Substitutions in a minibinder against a response regulatory domain-containing protein

The target is a response regulatory domain-containing protein from Gammaproteobacteria.

Target sequence: MENNKSGTILVVEDEPGVRDVAVQMLEFAGFDVIEAVDAASGLQRFKENPQIDLVFTDVIMPGGTSGIEMSKEILVQNPHILILLATGYLDKAEALIDKAAHSSNIAGVAKPYDINIIPDLISSMISSASAEPL

Starting minibinder sequence: SIERFRRQLAAAVELGDVAGLTKLVSDLLRYVRRKRYRVNKETVYDALYYAQVALDPEAPESERREAFRKAVFYARKLIKRAEEQE

Structure prediction before any mutation:
């Protein structure tokens, strides 16, 4: 509903309008949001902000580093981080998710995603990780 | 004041400026949150959803144009609701 969610989300998206939509969706739901415009700045923000619970990233970004490649590097640094990939090519992203990691920490959604569902999905991922068995 | 958002919306509509409309919605929502104004959650998410569709290069052009018009409609509702609380 309004601002009853909690957690810190890193949003990585190169298109300013698309990034604004994601940020507003999540802030309006109650999340704290940190923004990044590309994979390089995403990695920098992640290093600077250990409180980040989940990375919500576009799969394809200009500059030579994809959201998947960034996510792999983040997972090396923190194997417990949650990652939600946004892509126009969900079937392709699901295959890439299998190749990218063996963890259950990565999920994907198709663009355009349902604004009403994403905050609940993210909250569910964060809650499930807190209860995840060793 | 809220009147500048009305002017920004009118400019975005005249130019068909999807990026400008999306920035307007973002700035408006920040303003609304800072002022602690109450707005309808469904109107917020409808404005954001249709802005997303209007920005999507994979969507058909007719769908993007209709989404732009809908995003404008919901942005105008948000401006009116905020103005009522000024």
């Amino acid at each position: 509903m309004e601002n009853n969610k909690s957690g810190t989300i890193l949003v990585v998206e190169d298109e300013p309008g698309v990034r604004d939509v994601a940020v507003q969706m999540l802030e309006f739901a109650g999340f704290d949001v940190i923004e990044a415009v590309d994979a390089a700045s995403g990695l920098q923000r992640f290093k600077e902000n250990p409180q980040i619970d989940l990375v919500f990233t576009d799969v394809i970004m200009p500059g030579g580093t994809s959201g998947i490649e960034m996510s792999k590097e983040i997972l090396v640094q923190n194997p417990h981080i949650l990652i939600l990939l946004a892509t126009g090519y969900l079937d392709k992203a699901e295959a890439l998710i299998d190749k990218a990691a063996h963890s259950s920490n990565i999920a994907g959604v198709a663009k355009p995603y349902d604004i009403n569902i994403i905050p609940d999905l993210i909250s569910s991922m964060i809650s499930s990780a807190s209860a995840e068995p060793l | 004041s809220i009147e500048r958002f009305r002017r920004q919306l009118a400019a975005a509509v005249e130019l068909g400026d999807v990026a400008g409309l999306t920035k307007l919605v973002s700035d408006l929502l920040r303003y609304v949150r800072r002022k602690r104004y109450r707005v309808n959650k469904e109107t917020v998410y409808d404005a954001l959803y249709y802005a997303q569709v209007a920005l999507d290069p994979e969507a058909p052009e007719s769908e993007r144009r209709e989404a732009f018009r809908k995003a404008v409609f919901y942005a105008r509702k948000l401006i009116k609701r905020a103005e009522e609380q000024e």

All structures and binding outcomes here are predictions, with no measurements behind them.

Step 1 introduces A51R, and in silico affinity falls far below that of the starting design, the initial incumbent. Binder A51, on helix 3, only grazes target V21, and with arginine there the complex cannot be modelled reliably. A long, charged side chain probably fits poorly beside this hydrophobic residue.

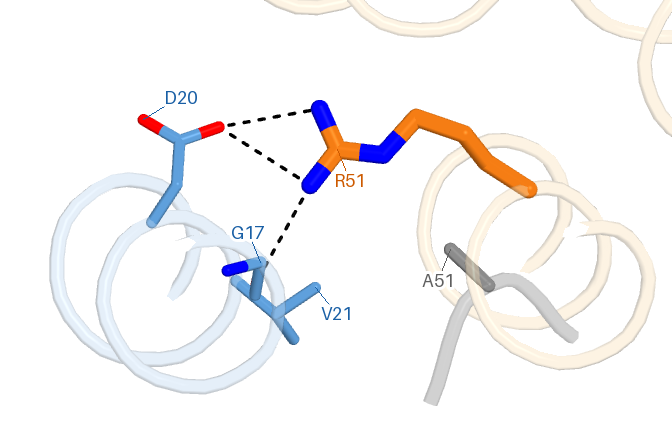
A51R with target G17, D20 and V21, showing the old side chain in gray, the new one in orange and target residues in blue. Throughout, dashed lines are the polar contacts of just the one model drawn; some don't hold up in repeat predictions, and the text doesn't count them.

Step 2 makes F5Y, with essentially no predicted consequence for complex formation. Neither ring keeps contact with the target from this helix 1 position, so the added hydroxyl presumably has nothing there to engage. The incumbent retains F5.

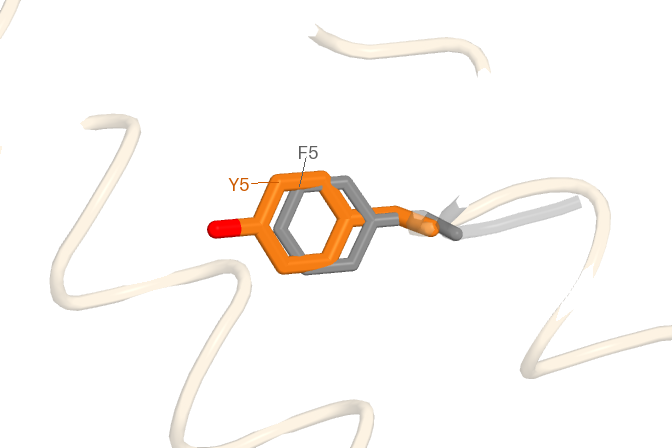
F5Y, with no target residue near enough to draw.

With L29F+R30L+E58D in step 3, predicted binding gets far worse. On the incumbent's helix 2, L29 rests against target Q24 and R30 brushes target D20 and Q24, while binder loop residue E58 hydrogen-bonds to target Y89. The variant has no dependable placement. Added bulk, lost positive charge and a shorter acidic side chain could each contribute.

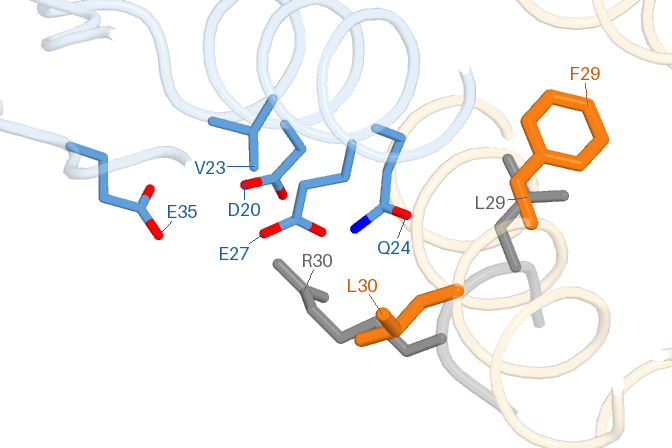
L29F and R30L with target D20, V23, Q24, E27 and E35.

In step 4, the L55W variant's computed affinity declines sharply. Binder L55, on helix 3, lies against target G17 and V18, whereas tryptophan touches only G17. Binder K41 and Y45 also lose target F28, and Y45 loses target N116, although binder L29 gains F28. The bulky indole may shift the binder across the surface.

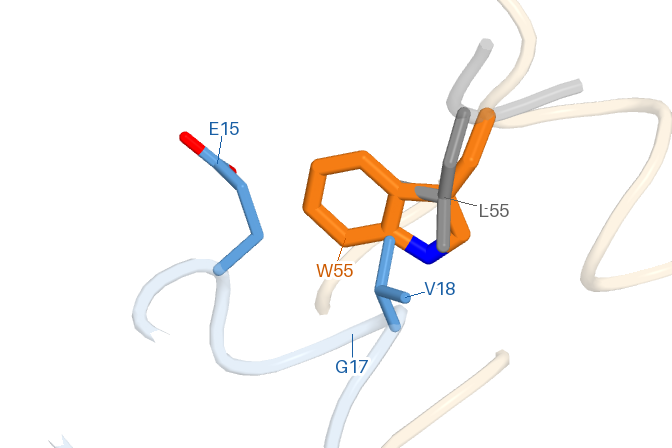
L55W with target E15, G17 and V18.

Step 5 makes K23E, and the modelled effect on complex formation is negligible. Neither lysine nor glutamate engages the target consistently from this helix 2 position, which probably explains why the charge reversal is tolerated. The incumbent is unchanged.

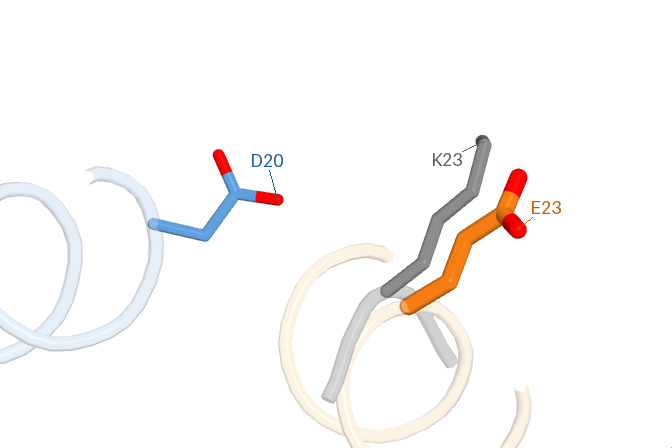
K23E with target D20.

When it comes to R33K+V44I+L55Y in step 6, binding is expected to get much worse. In the incumbent, R33 on helix 2 forms a salt bridge with target E27; on helix 3, V44 meets target F28 and L55 covers target G17 and V18. No reliable complex emerges for the variant. Shortening the cation while enlarging the packing residues may spoil the fit, but their effects cannot be separated here.

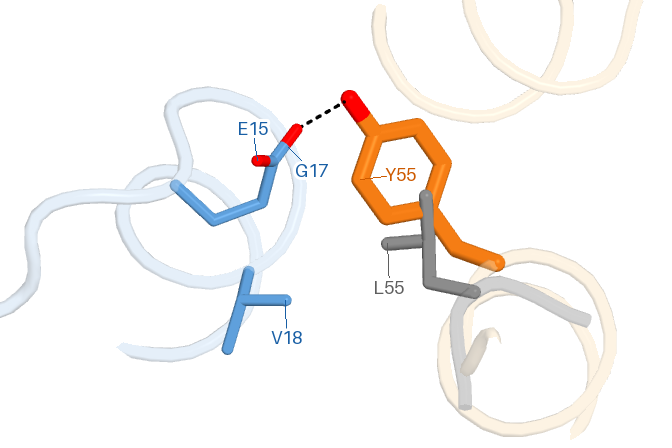
L55Y with target E15, G17 and V18.

Step 7 combines S26G+L29R+R30H on helix 2, and in silico affinity drops steeply. Binder S26 sits against target D20 and Q24 and hydrogen-bonds to the latter, with binder L29 and R30 also near Q24. The variant cannot be placed with confidence. Glycine may loosen the helix, while arginine puts a charge where leucine offers nonpolar packing.

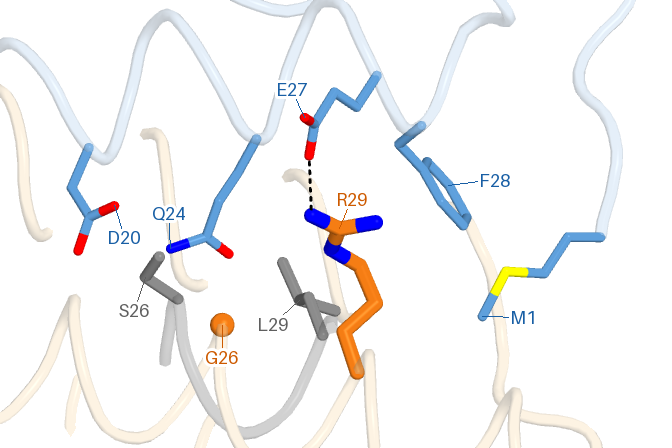
S26G and L29R with target M1, D20, Q24, E27 and F28.

Step 8 makes K41E, and the predicted consequence for complex formation is a loss. Binder K41, on helix 3, lies against target M1 and F28, but glutamate keeps only M1. Binder Y45 also parts from target N116, and binder V53 from target P112. Lysine's longer aliphatic stem may suit the aromatic ring better.

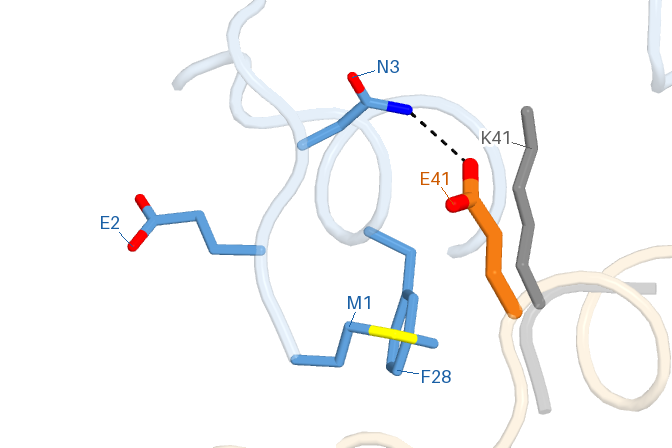
K41E with target M1, E2, N3 and F28.

For R33K alone in step 9, modelled binding gets worse. The salt bridge from binder R33 to target E27 gives way to a glancing contact. Because the charge is conserved, the reach and hydrogen-bonding geometry of arginine's guanidinium group appear to matter.

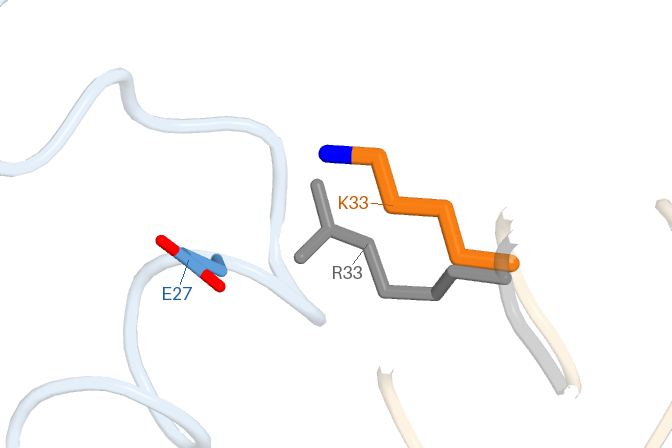
R33K with target E27.

In step 10, the Y49F variant's computed affinity declines. Either ring leans on target I115 from helix 3, but in the variant binder V53 loses target P112. Removing the hydroxyl may subtly alter how the helix sits, though the local contacts offer no clear explanation.

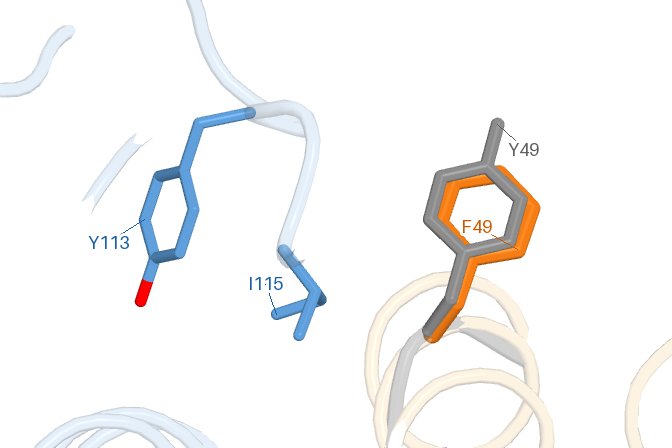
Y49F with target Y113 and I115.

Step 11 makes T43N, and the predicted consequence for complex formation is a gain. Neither side chain at this helix 3 position has a persistent target contact, so direct interactions do not explain the result. An indirect effect on the helix is possible. The T43N variant becomes the incumbent.

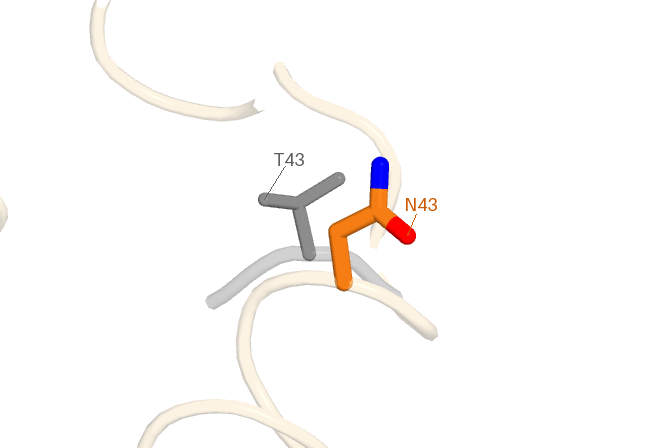
T43N, with no target residue near enough to draw.

With Y45F in step 12, predicted binding gets far worse. In the incumbent, Y45 on helix 3 spans target F28, I115 and N116, whereas phenylalanine keeps only I115. In this background, the hydroxyl may help seat the ring where the hydrophobic surface meets polar N116.

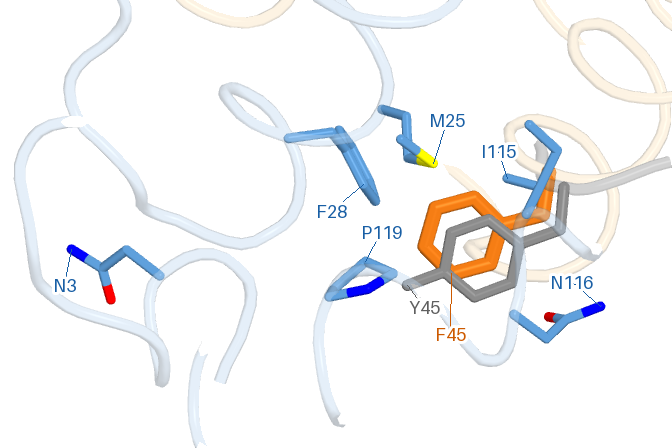
Y45F with target N3, M25, F28, I115, N116 and P119.

Step 13 combines G20A+S26A+Y45F, and in silico affinity declines relative to the incumbent. Binder position 20, on helix 2, remains outside the interface. Binder A26 still meets target D20 and Q24 but lacks serine's hydrogen bond, and binder F45 holds target I115 and N116 without F28. Binder L29 gains target F28, while binder V53 loses target P112. The loss is milder than with Y45F alone, suggesting that one or both alanines partly compensate.

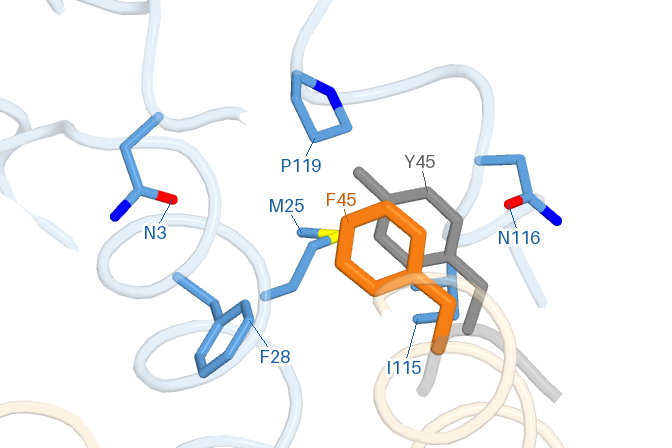
The Y45F substitution of G20A+S26A+Y45F, with target N3, M25, F28, I115, N116 and P119.

Step 14 makes K77I, and the modelled effect on complex formation is a loss. This helix 4 position has no lasting target contact before or after, so the interface gives no explanation. Exchanging lysine for a hydrophobic, beta-branched residue might disturb the binder's own fold.

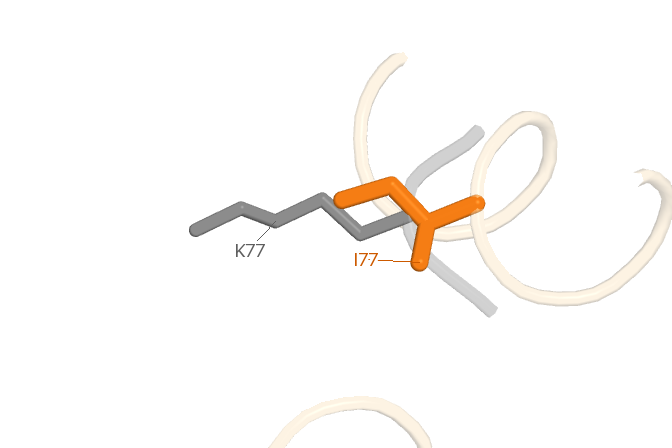
K77I, with no target residue near enough to draw.

When it comes to S26A+Y45F+Y49G in step 15, predicted binding gets better. Binder A26 keeps target D20 but gives up both packing and hydrogen bonding with target Q24. Binder F45 retains target I115 and trades target F28 and N116 for M25. Where the incumbent's Y49 rests on target Y113 and I115, glycine only skims I115. Elsewhere, binder L29 and R33 gain target F28, binder L48 loses target I115, and binder Q52 no longer packs against target P112 and Y113.

Removing the large ring at binder position 49 may let the helices settle differently, in an arrangement that suits F45. However, Y49G is never tested alone, and step 13 also differs by G20A, so the credit belongs to the combination. All three substitutions join T43N in the new incumbent.

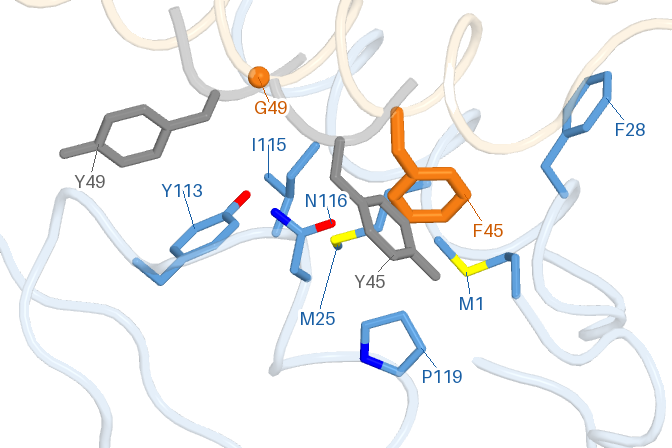
Y45F and Y49G with target residues including M25, F28, Y113, I115 and N116.

In step 16, the A26Y variant's computed affinity falls far below the incumbent's. Binder A26 sits against target D20, and tyrosine leaves no trustworthy model of the complex. Helix 2 probably approaches the target too closely here to admit an aromatic ring.

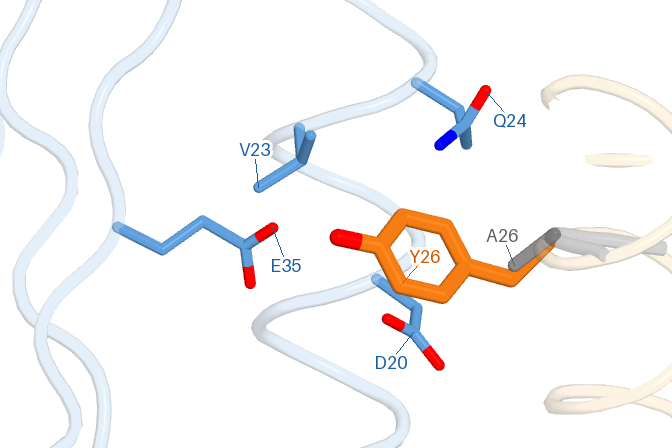
A26Y laid onto the incumbent's pose, with target D20, V23, Q24 and E35.

Step 17 makes A26Q+R30K+R33V, and the predicted consequence for complex formation is a large loss. In the incumbent, A26 touches target D20 and R30 forms a salt bridge with it. Binder R33 pairs with target E27, hydrogen-bonds to target Q24 and lies along target E27 and F28. The variant's placement is unresolved. Valine cannot reproduce those polar interactions, and glutamine's size or lysine's shorter reach may add to the cost.

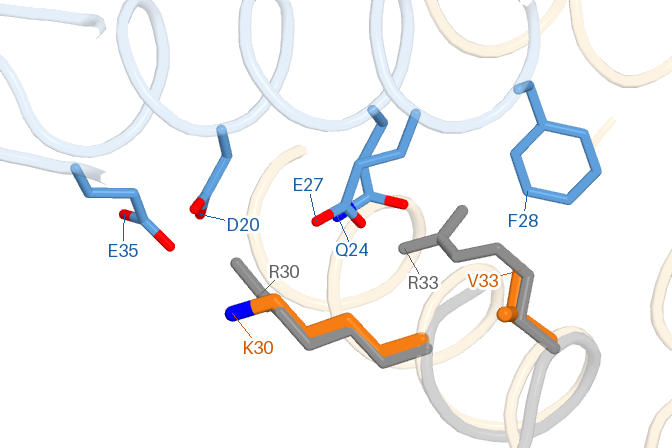
R30K and R33V laid onto the incumbent's pose, with target D20, Q24, E27, F28 and E35.

For L28M in step 18, modelled binding gets worse. Neither leucine nor methionine maintains a target contact from this position on binder helix 2, leaving the result unexplained by the interface. Altered packing within the binder is one possibility, and the incumbent keeps L28.

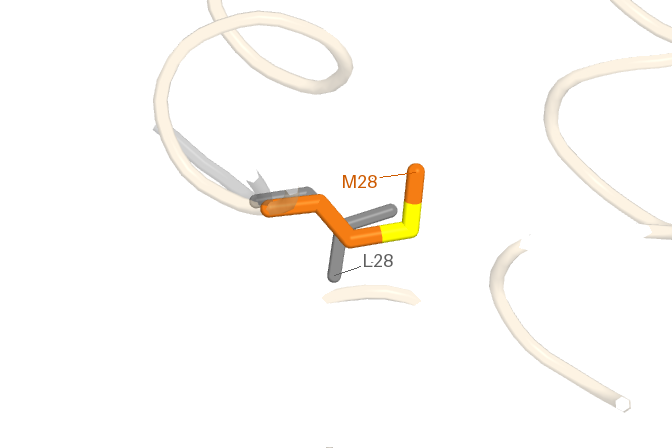
L28M, with no target residue near enough to draw.

The best design overall is that of step 15, carrying S26A+T43N+Y45F+Y49G. It is predicted to bind far better than the starting design, and its interface is modelled with confidence.

Final sequence: SIERFRRQLAAAVELGDVAGLTKLVADLLRYVRRKRYRVNKENVFDALGYAQVALDPEAPESERREAFRKAVFYARKLIKRAEEQE

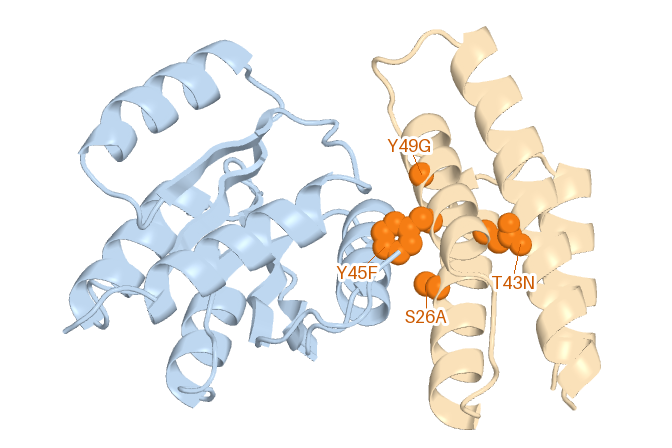
The final complex, with the target in pale blue, the binder in pale orange and side chains that differ from the start as orange spheres.

The predictions favor a binder that lays helices 2 and 3 along the target helix spanning G17 to F28, with nonpolar side chains at the centre. Binder L29, V39 and V44 gather around target F28, binder L48 covers target V21, Q24 and M25, and binder F45 links target M25 and I115. Binder T22 and L55 rest on target G17. Long cationic residues suit the margins: binder R30 and R33 pair with target D20 and E27, respectively, and binder K41 hydrogen-bonds to the backbone of target F28. Binder Q52 does the same with the backbone of target Y113.

The models also favor a small residue at binder position 26 and, for unclear reasons, asparagine at 43. Phenylalanine at 45 comes out ahead only alongside A26 and G49, and is strongly disfavored alone. The changes to avoid are bulky side chains at binder positions 26, 51 and 55, lysine in place of R33, and glutamate in place of K41. Positions outside the interface also call for care, since F5Y and K23E leave predicted binding about level while L28M and K77I weaken it.